# Fitting a nanobody to an ABM domain

The target, an ABM domain-containing protein from Actinomycetota, presents helices, strands and loops that mix hydrophobic side chains with polar and charged ones. A binder must cover the greasy surface while compensating any polar group that it cuts off from water.

Target sequence: MGSAFVVRYQTTQESAGENEKLVEAVFAELAREQPGGLSYASFKLDDGVSFVHVGVVEGDGNPLAASAAFHEFQRGIRERAPEGPVPSGATLIGSYGFSSDHNGNERQETDR

Starting nanobody (VHH): EVQLVESGGGVVQPGRSLRLSCAASGFTLRDYEMHWVRQAPGKGLEWIGNINPGGRISYNPSLKSLVTISRDDSTNTLYLQMNSLRAEDTAIYYCAKGGSNSPRAWEGLWNMYWGKGTLVTVSS

Co-folded model of the target and the binder:
Amino acid sequence: MGSAFVVRYQTTQESAGENEKLVEAVFAELAREQPGGLSYASFKLDDGVSFVHVGVVEGDGNPLAASAAFHEFQRGIRERAPEGPVPSGATLIGSYGFSSDHNGNERQETDR
Amino acid sequence: EVQLVESGGGVVQPGRSLRLSCAASGFTLRDYEMHWVRQAPGKGLEWIGNINPGGRISYNPSLKSLVTISRDDSTNTLYLQMNSLRAEDTAIYYCAKGGSNSPRAWEGLWNMYWGKGTLVTVSS
């Protein structure tokens, strides 16, 4: 069972756009590199300045540690979010439809 | 108080080797994921690699043949050995404290503590 995380923070209004671009760069890198052992999503809340990141890391490594885009994102985060990110450990108790599967139902497997 | 002090930088000729040190205080280094990251002039950050509390080392694939990360638990010191240095290895080199020795090692990645860095200039 992997480790789950929930991280919330609020940017300044001025830096919310930059923060969103940096987050998008992380996901673009992940899409290219496709590391195993990470499930991850990020949300910008409707207030336009709050962000929530959620994920599960399998095993003892963390693929985000190797991400250049993630290090760029976090390098300036204290200036963008003066009160800083608030990470919380979590337990994944369920998930559904979180990632797109364009041929999704053909991959449904049951363990008999 | 957590402190990370990098040392060993300086001017070095191409082709030579250099070992950087990161002396840690205020925490037990082997209990945390520790990282090396560099920034070349005018460029973004480039992750070099890490060592986790269990001693497993991971490298940026682009640098893996050029660098070796190690630590000495008795002196609470992290090392970066760099070989066959090139001009493009000119950068400020940082050590950084990441996640703890727990299943939640990822927590530290969101608020990594960075040293002040040591400058390496590879020049003839």

Numbering is sequential along each chain, with no antibody scheme. All structures and outcomes here are computed, not measured in a laboratory. Replacements are always in the binder, and each candidate is built on, and compared with, the best design so far.

## Leu109Ser

Leu109, in the CDR3 loop, rests against target Asn62, Leu64, Ala65 and Phe70. Introduce Leu109Ser and you get no real shift in predicted binding. Serine keeps the Phe70 contact and hydrogen-bonds to target Asn62 and, through its backbone, Gln74, perhaps offsetting the lost packing. The starting design stands.

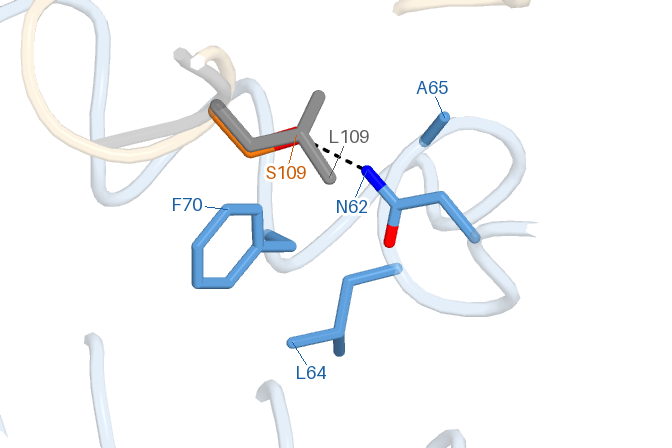
Leu109Ser, with the old side chain gray, the new one orange, and target Asn62, Leu64, Ala65 and Phe70 blue. Dashes in these pictures mark polar contacts in a single prediction; some don't hold up in repeat predictions, and the text doesn't count them.

## Asp31Ser

Asp31, in CDR1, has no lasting contact with the target. After Asp31Ser, the computed affinity is about the same. Serine finds no partner either, which probably explains why, although binder Leu45 loses a backbone hydrogen bond to target Glu72. Asp31 stays.

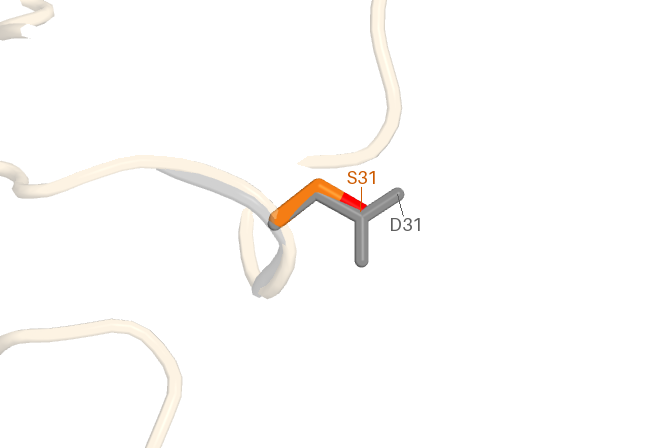
Asp31Ser, with the old binder laid onto the new pose and no target residue close enough to draw.

## Pro103Arg

Pro103, in CDR3, does not engage the target. With Pro103Arg, the modelled association seems to hold. The new backbone hydrogen-bonds to target Ser3 while binder Arg104 leaves target Gly89, plausibly an even trade. Pro103 stays.

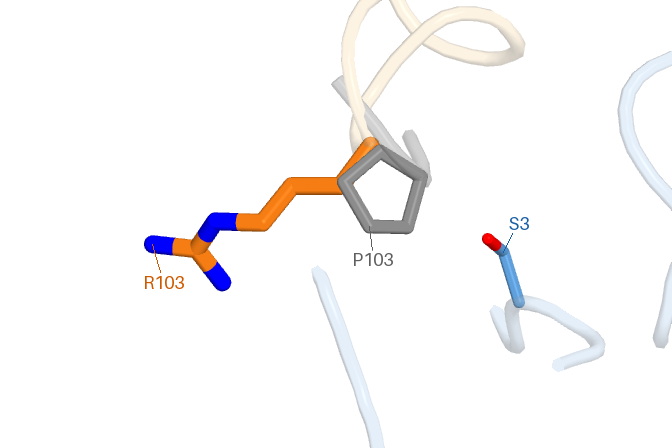
Pro103Arg beside target Ser3.

## Asn52Gly and Leu109Pro

Asn52, in CDR2, has no steady partner, while Leu109 covers target Asn62, Leu64, Ala65 and Phe70. Once Asn52Gly and Leu109Pro are made, the binder is expected to grip about as tightly as before.

Gly52 remains unengaged. Proline preserves leucine's contacts and adds a backbone hydrogen bond to target Gln74, so its ring appears an adequate substitute. Neither replacement is kept.

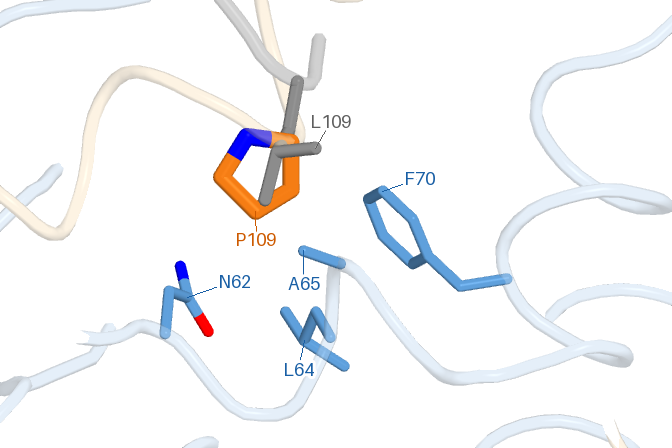
Leu109Pro against target Asn62, Leu64, Ala65 and Phe70.

## Glu33Phe and Trp110Leu

Glu33, in CDR1, grazes target Ala65, and Trp110, in CDR3, sits among target Val7, His53, Phe70 and Phe73. Together, Glu33Phe and Trp110Leu are predicted to disfavor binding.

No reliable pose emerges. Leucine may be too small for this largely aromatic site, but either replacement could be responsible. Both are dropped.

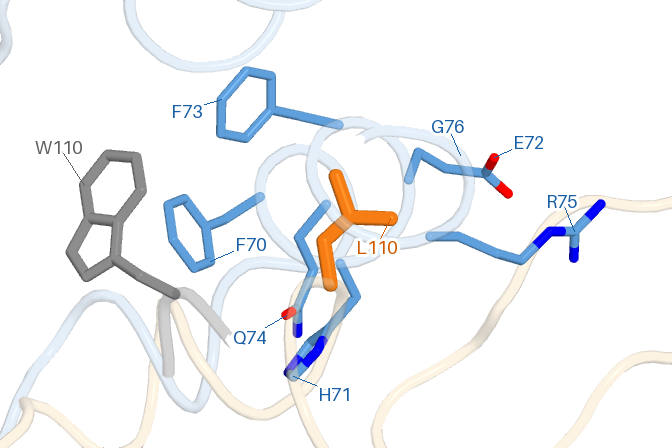
Trp110Leu laid onto the earlier design's pose, beside target Phe70 through Gly76.

## Leu109Val and Met112Asp

Leu109 lies on the target patch around Ala65, and Met112, also in CDR3, meets target His71 and Gln74. Introduce Leu109Val and Met112Asp and you get an improvement in predicted binding.

Valine gives up target Leu64 but gains a backbone hydrogen bond to Gln74. Asp112 reaches target Pro85 and forms a salt bridge with Arg78, to which binder Tyr113 now hydrogen-bonds. Charge pairing is a plausible cause, though this candidate does not isolate it. Both replacements carry forward.

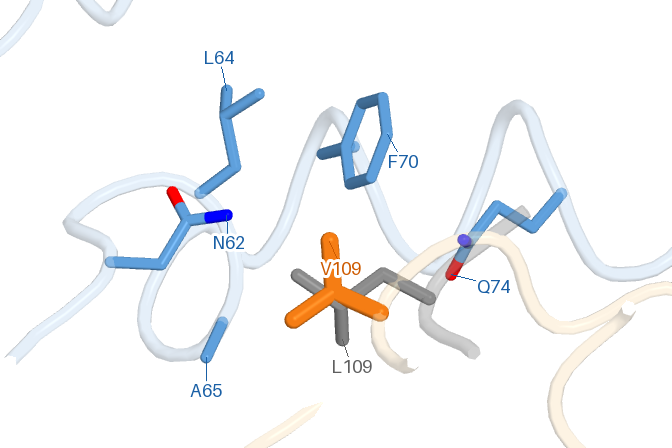
Leu109Val with target Asn62, Leu64, Ala65, Phe70 and Gln74.

## Ala105Phe and Trp106Val

In CDR3, Ala105 brushes target Asp60 and Asn62, while Trp106 lies across target Ala4, Phe5, Ser88 and Gly89. After Ala105Phe and Trp106Val, the predicted affinity is about the same.

Phe105 finds no steady partner, and Val106 settles against target Ser3, Phe5 and Val57. This suggests that the large ring at 106 is replaceable. The pair is not adopted.

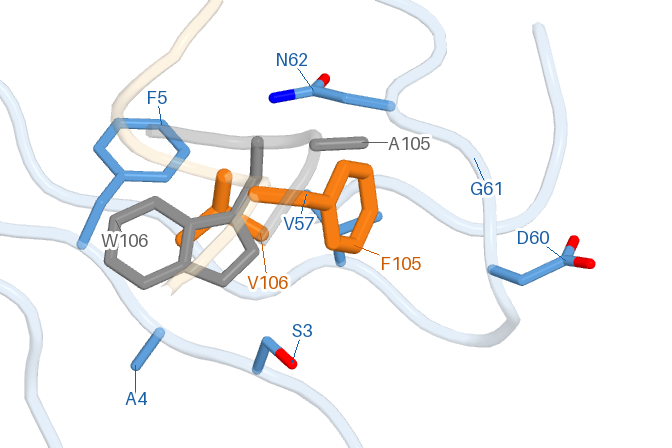
Trp106Val and Ala105Phe near target Ser3, Phe5, Val57, Asp60 and Asn62.

## Arg104Asn

Arg104, in CDR3, now only skims target Ser3. With Arg104Asn, the modelled association seems to deteriorate. Asparagine makes faint contacts along target Ser3 to Phe5 and Ser88 to Ala90, which do not explain the decline. Arg104 stays.

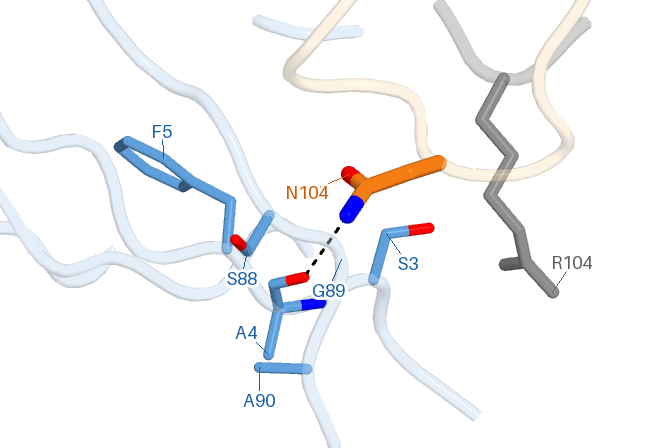
Arg104Asn near target Ser3 to Phe5 and Ser88 to Ala90.

## Asn101Ser and Asp112Met

Asn101, in CDR3, has no stable contact, while Asp112 touches target Pro85 and pairs with Arg78. Once Asn101Ser and Asp112Met are made, the binder is expected to grip more loosely than the best design so far.

Ser101 remains unengaged, methionine returns to target His71, and binder Val109 loses its contacts with target Asn62 and Gln74. Removing the acid and its salt bridge is the likelier cause. Neither replacement is kept.

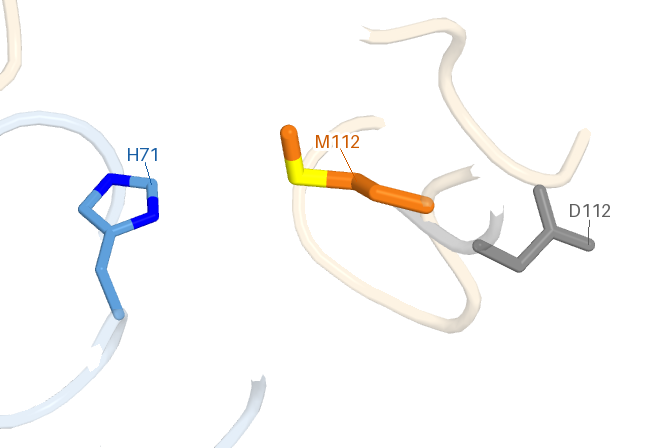
Asp112Met beside target His71, with the old binder laid onto the new pose.

## Trp110Asn

Trp110 nestles against target Val7, His53, Phe70 and Phe73. Trp110Asn is predicted to disfavor binding strongly, and the binder can no longer be placed with confidence. A small amide probably cannot replace the broad nonpolar face of an indole ring, which also fits the leucine candidate. Trp110 stays.

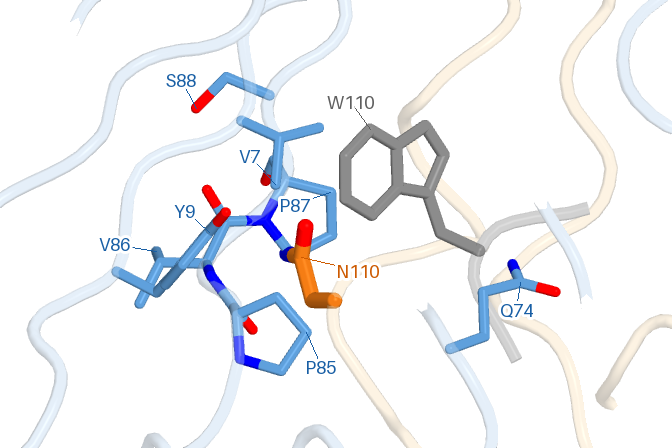
Trp110Asn laid onto the earlier design's pose, near target Val7, Tyr9, Gln74 and Pro85 to Ser88.

## Ser100Gly

Ser100, in CDR3, makes no persistent contact. Introduce Ser100Gly and you get essentially no shift in computed binding. Glycine makes none either, so the hydroxyl seems to contribute little. The replacement is not kept.

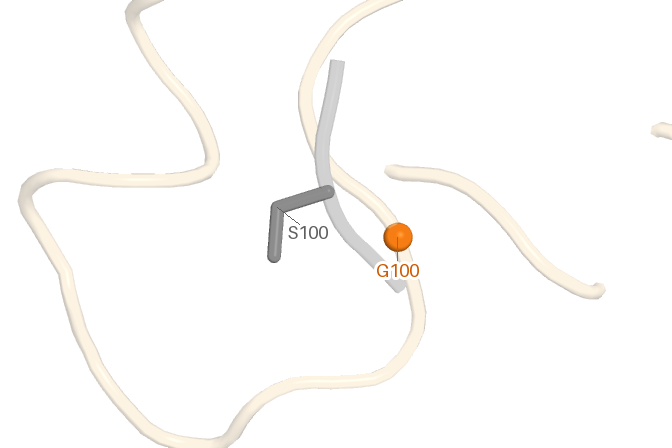
Ser100Gly, with no target residue close enough to draw.

## Asn111Thr and Asp112Glu

Asn111, in CDR3, leans on target Gln74, and Asp112 engages target Arg78 and Pro85. After Asn111Thr and Asp112Glu, the predicted affinity is about the same.

Thr111 touches target Pro85, both new backbones hydrogen-bond to target Gln74, and Glu112 trades the salt bridge for a hydrogen bond to target His71. Binder His35 and Trp47 also gain contacts. Other interactions can apparently compensate for the bridge, but the pair is not adopted.

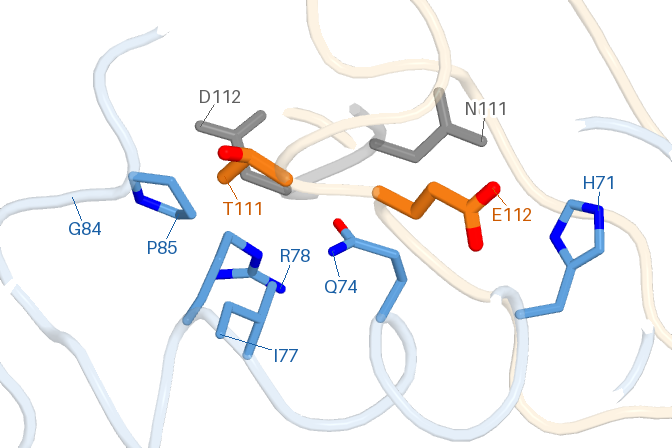
Asp112Glu and Asn111Thr with target His71, Gln74, Arg78 and Pro85.

## Trp106Gly

Trp106 spans target Ala4, Phe5, Ser88 and Gly89. With Trp106Gly, the modelled association seems to improve.

The ring's contacts vanish, but glycine's backbone hydrogen-bonds to target Asn62. Binder Val37 and Arg56 also settle against target His71 and Asp60, respectively. Removing more bulk than valine did may let the binder seat better. Gly106 carries forward.

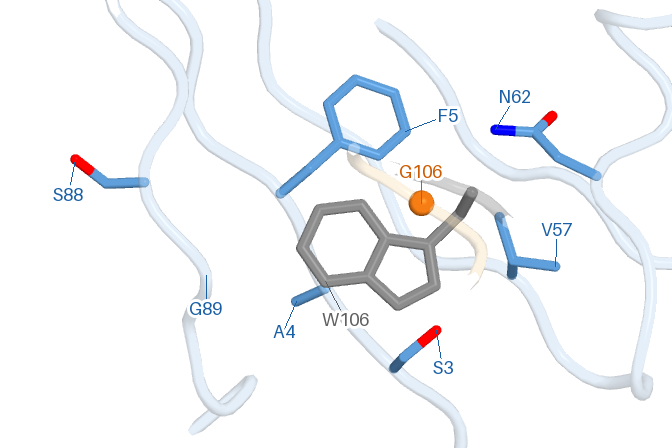
Trp106Gly among target Ser3 to Phe5, Val57, Asn62, Ser88 and Gly89.

## Asn111Lys

Asn111 now makes only glancing contact with target His71, Gln74 and Ile77. Once Asn111Lys is made, the binder is expected to grip more tightly.

Lysine lies against target His71 and hydrogen-bonds to it, while its backbone bonds to target Gln74. Elsewhere some packing shifts, and binder Tyr94 regains a hydrogen bond to target Arg75. Lysine's longer reach probably helps, and it carries forward.

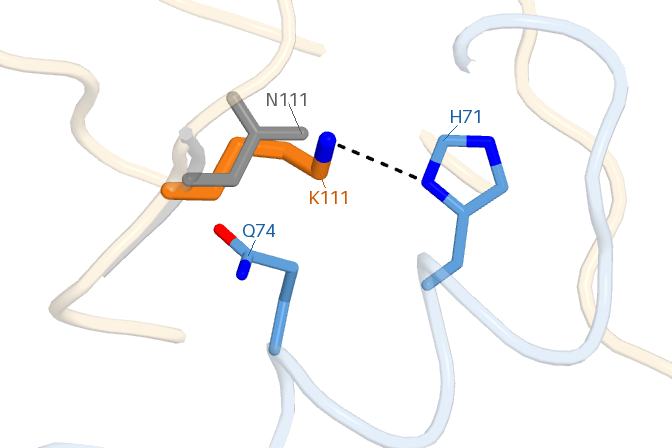
Asn111Lys with target His71 and Gln74.

## Ala105Pro

Ala105 lightly touches target Asp60 and Asn62. Ala105Pro has a neutral influence on predicted binding. Proline merely grazes target Ser3 and Asn62, suggesting a peripheral position, as phenylalanine did. Ala105 stays.

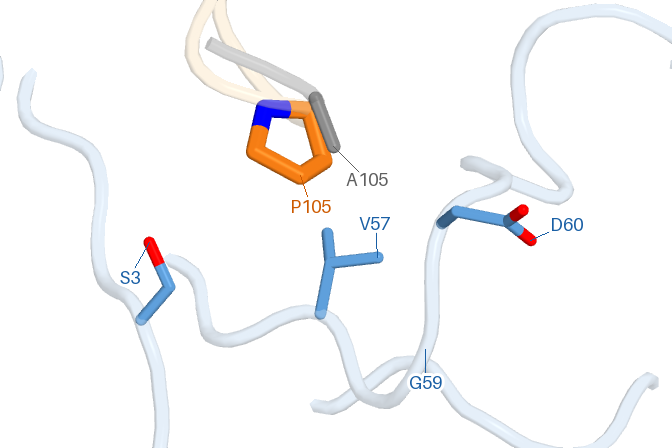
Ala105Pro near target Ser3, Val57, Gly59 and Asp60.

## Gly106Trp and Asp112Met

Gly106 bonds through its backbone to target Asn62, and Asp112 pairs with target Arg78. Introduce Gly106Trp and Asp112Met and you get a large decline in predicted binding.

There is no trustworthy pose to inspect. Restored bulk and lost charge may both contribute, in line with earlier candidates. Both replacements are dropped.

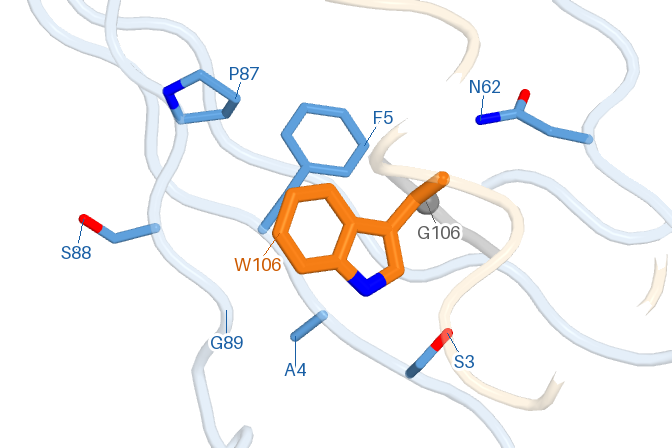
Gly106Trp with target Ser3 to Phe5, Asn62 and Pro87 to Gly89.

## Gly99Leu and Gly106Ser

Gly99, in CDR3, has no steady partner, and Gly106 offers only its backbone bond to target Asn62. After Gly99Leu and Gly106Ser, the computed affinity is higher.

Leucine covers target Pro85 and Pro87. Serine keeps the Asn62 bond, fits against target Ser3, Phe5 and Val57, and hydrogen-bonds to Ser3 and the Ala4 backbone. Binder Arg104 reaches target Gly89 and the Ala90 backbone, while binder Trp110 loses contact with target Tyr9 and Pro85. The gain could come from nonpolar packing, new hydrogen bonds or both. Both replacements are kept.

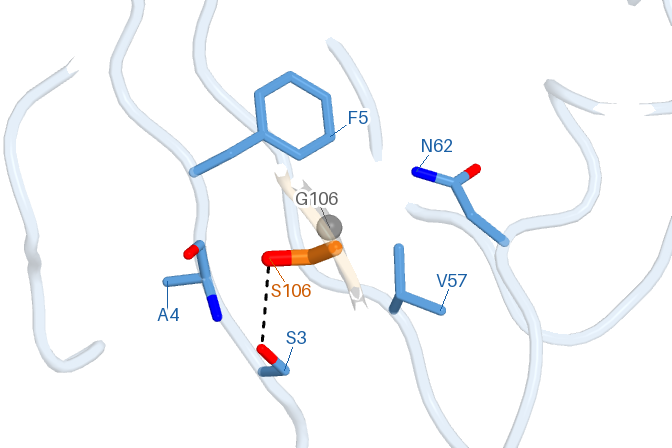
Gly106Ser with target Ser3, Ala4, Phe5, Val57 and Asn62.

## What this target wants from a binder

The best design overall carries Gly99Leu, Trp106Ser, Leu109Val, Asn111Lys and Met112Asp. It is predicted to bind far better than the start, with a confidently modelled interface.

Final sequence: EVQLVESGGGVVQPGRSLRLSCAASGFTLRDYEMHWVRQAPGKGLEWIGNINPGGRISYNPSLKSLVTISRDDSTNTLYLQMNSLRAEDTAIYYCAKGLSNSPRASEGVWKDYWGKGTLVTVSS

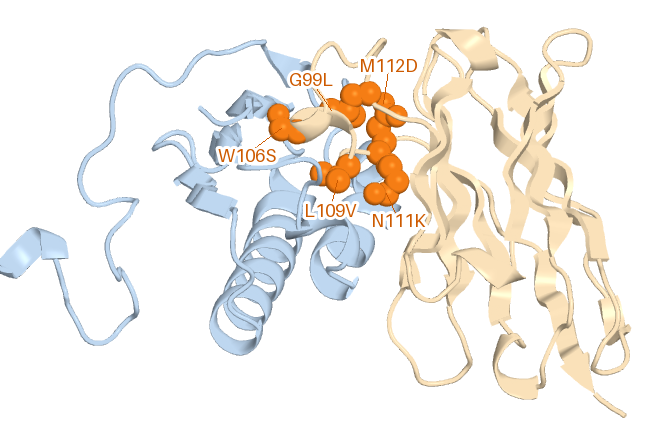
The final complex, with the target pale blue, the binder pale orange and side chains that differ from the start as orange spheres.

The predictions favor a CDR3 anchored by Trp110 against target Val7, His53, Phe70 and Phe73. The binder's framework supports it: Leu45 and Trp47 lie around target His71, Gln39 and Tyr94 hydrogen-bond to target Arg75, and Trp114 bonds to the backbone of target Gln74.

Around that anchor, they favor lysine at binder position 111 for target His71, an acid at 112, where aspartate pairs with target Arg78, and a very small residue at 106. Leucine at 99 appears to suit the target's prolines, though it is tested only alongside Ser106. Binder position 109 tolerates varied side chains, while the replacements tried at 31, 52, 100, 103 and 105 appear to matter little.

The predictions argue against shrinking Trp110, exchanging Arg104 for asparagine, and restoring tryptophan at 106 or methionine at 112.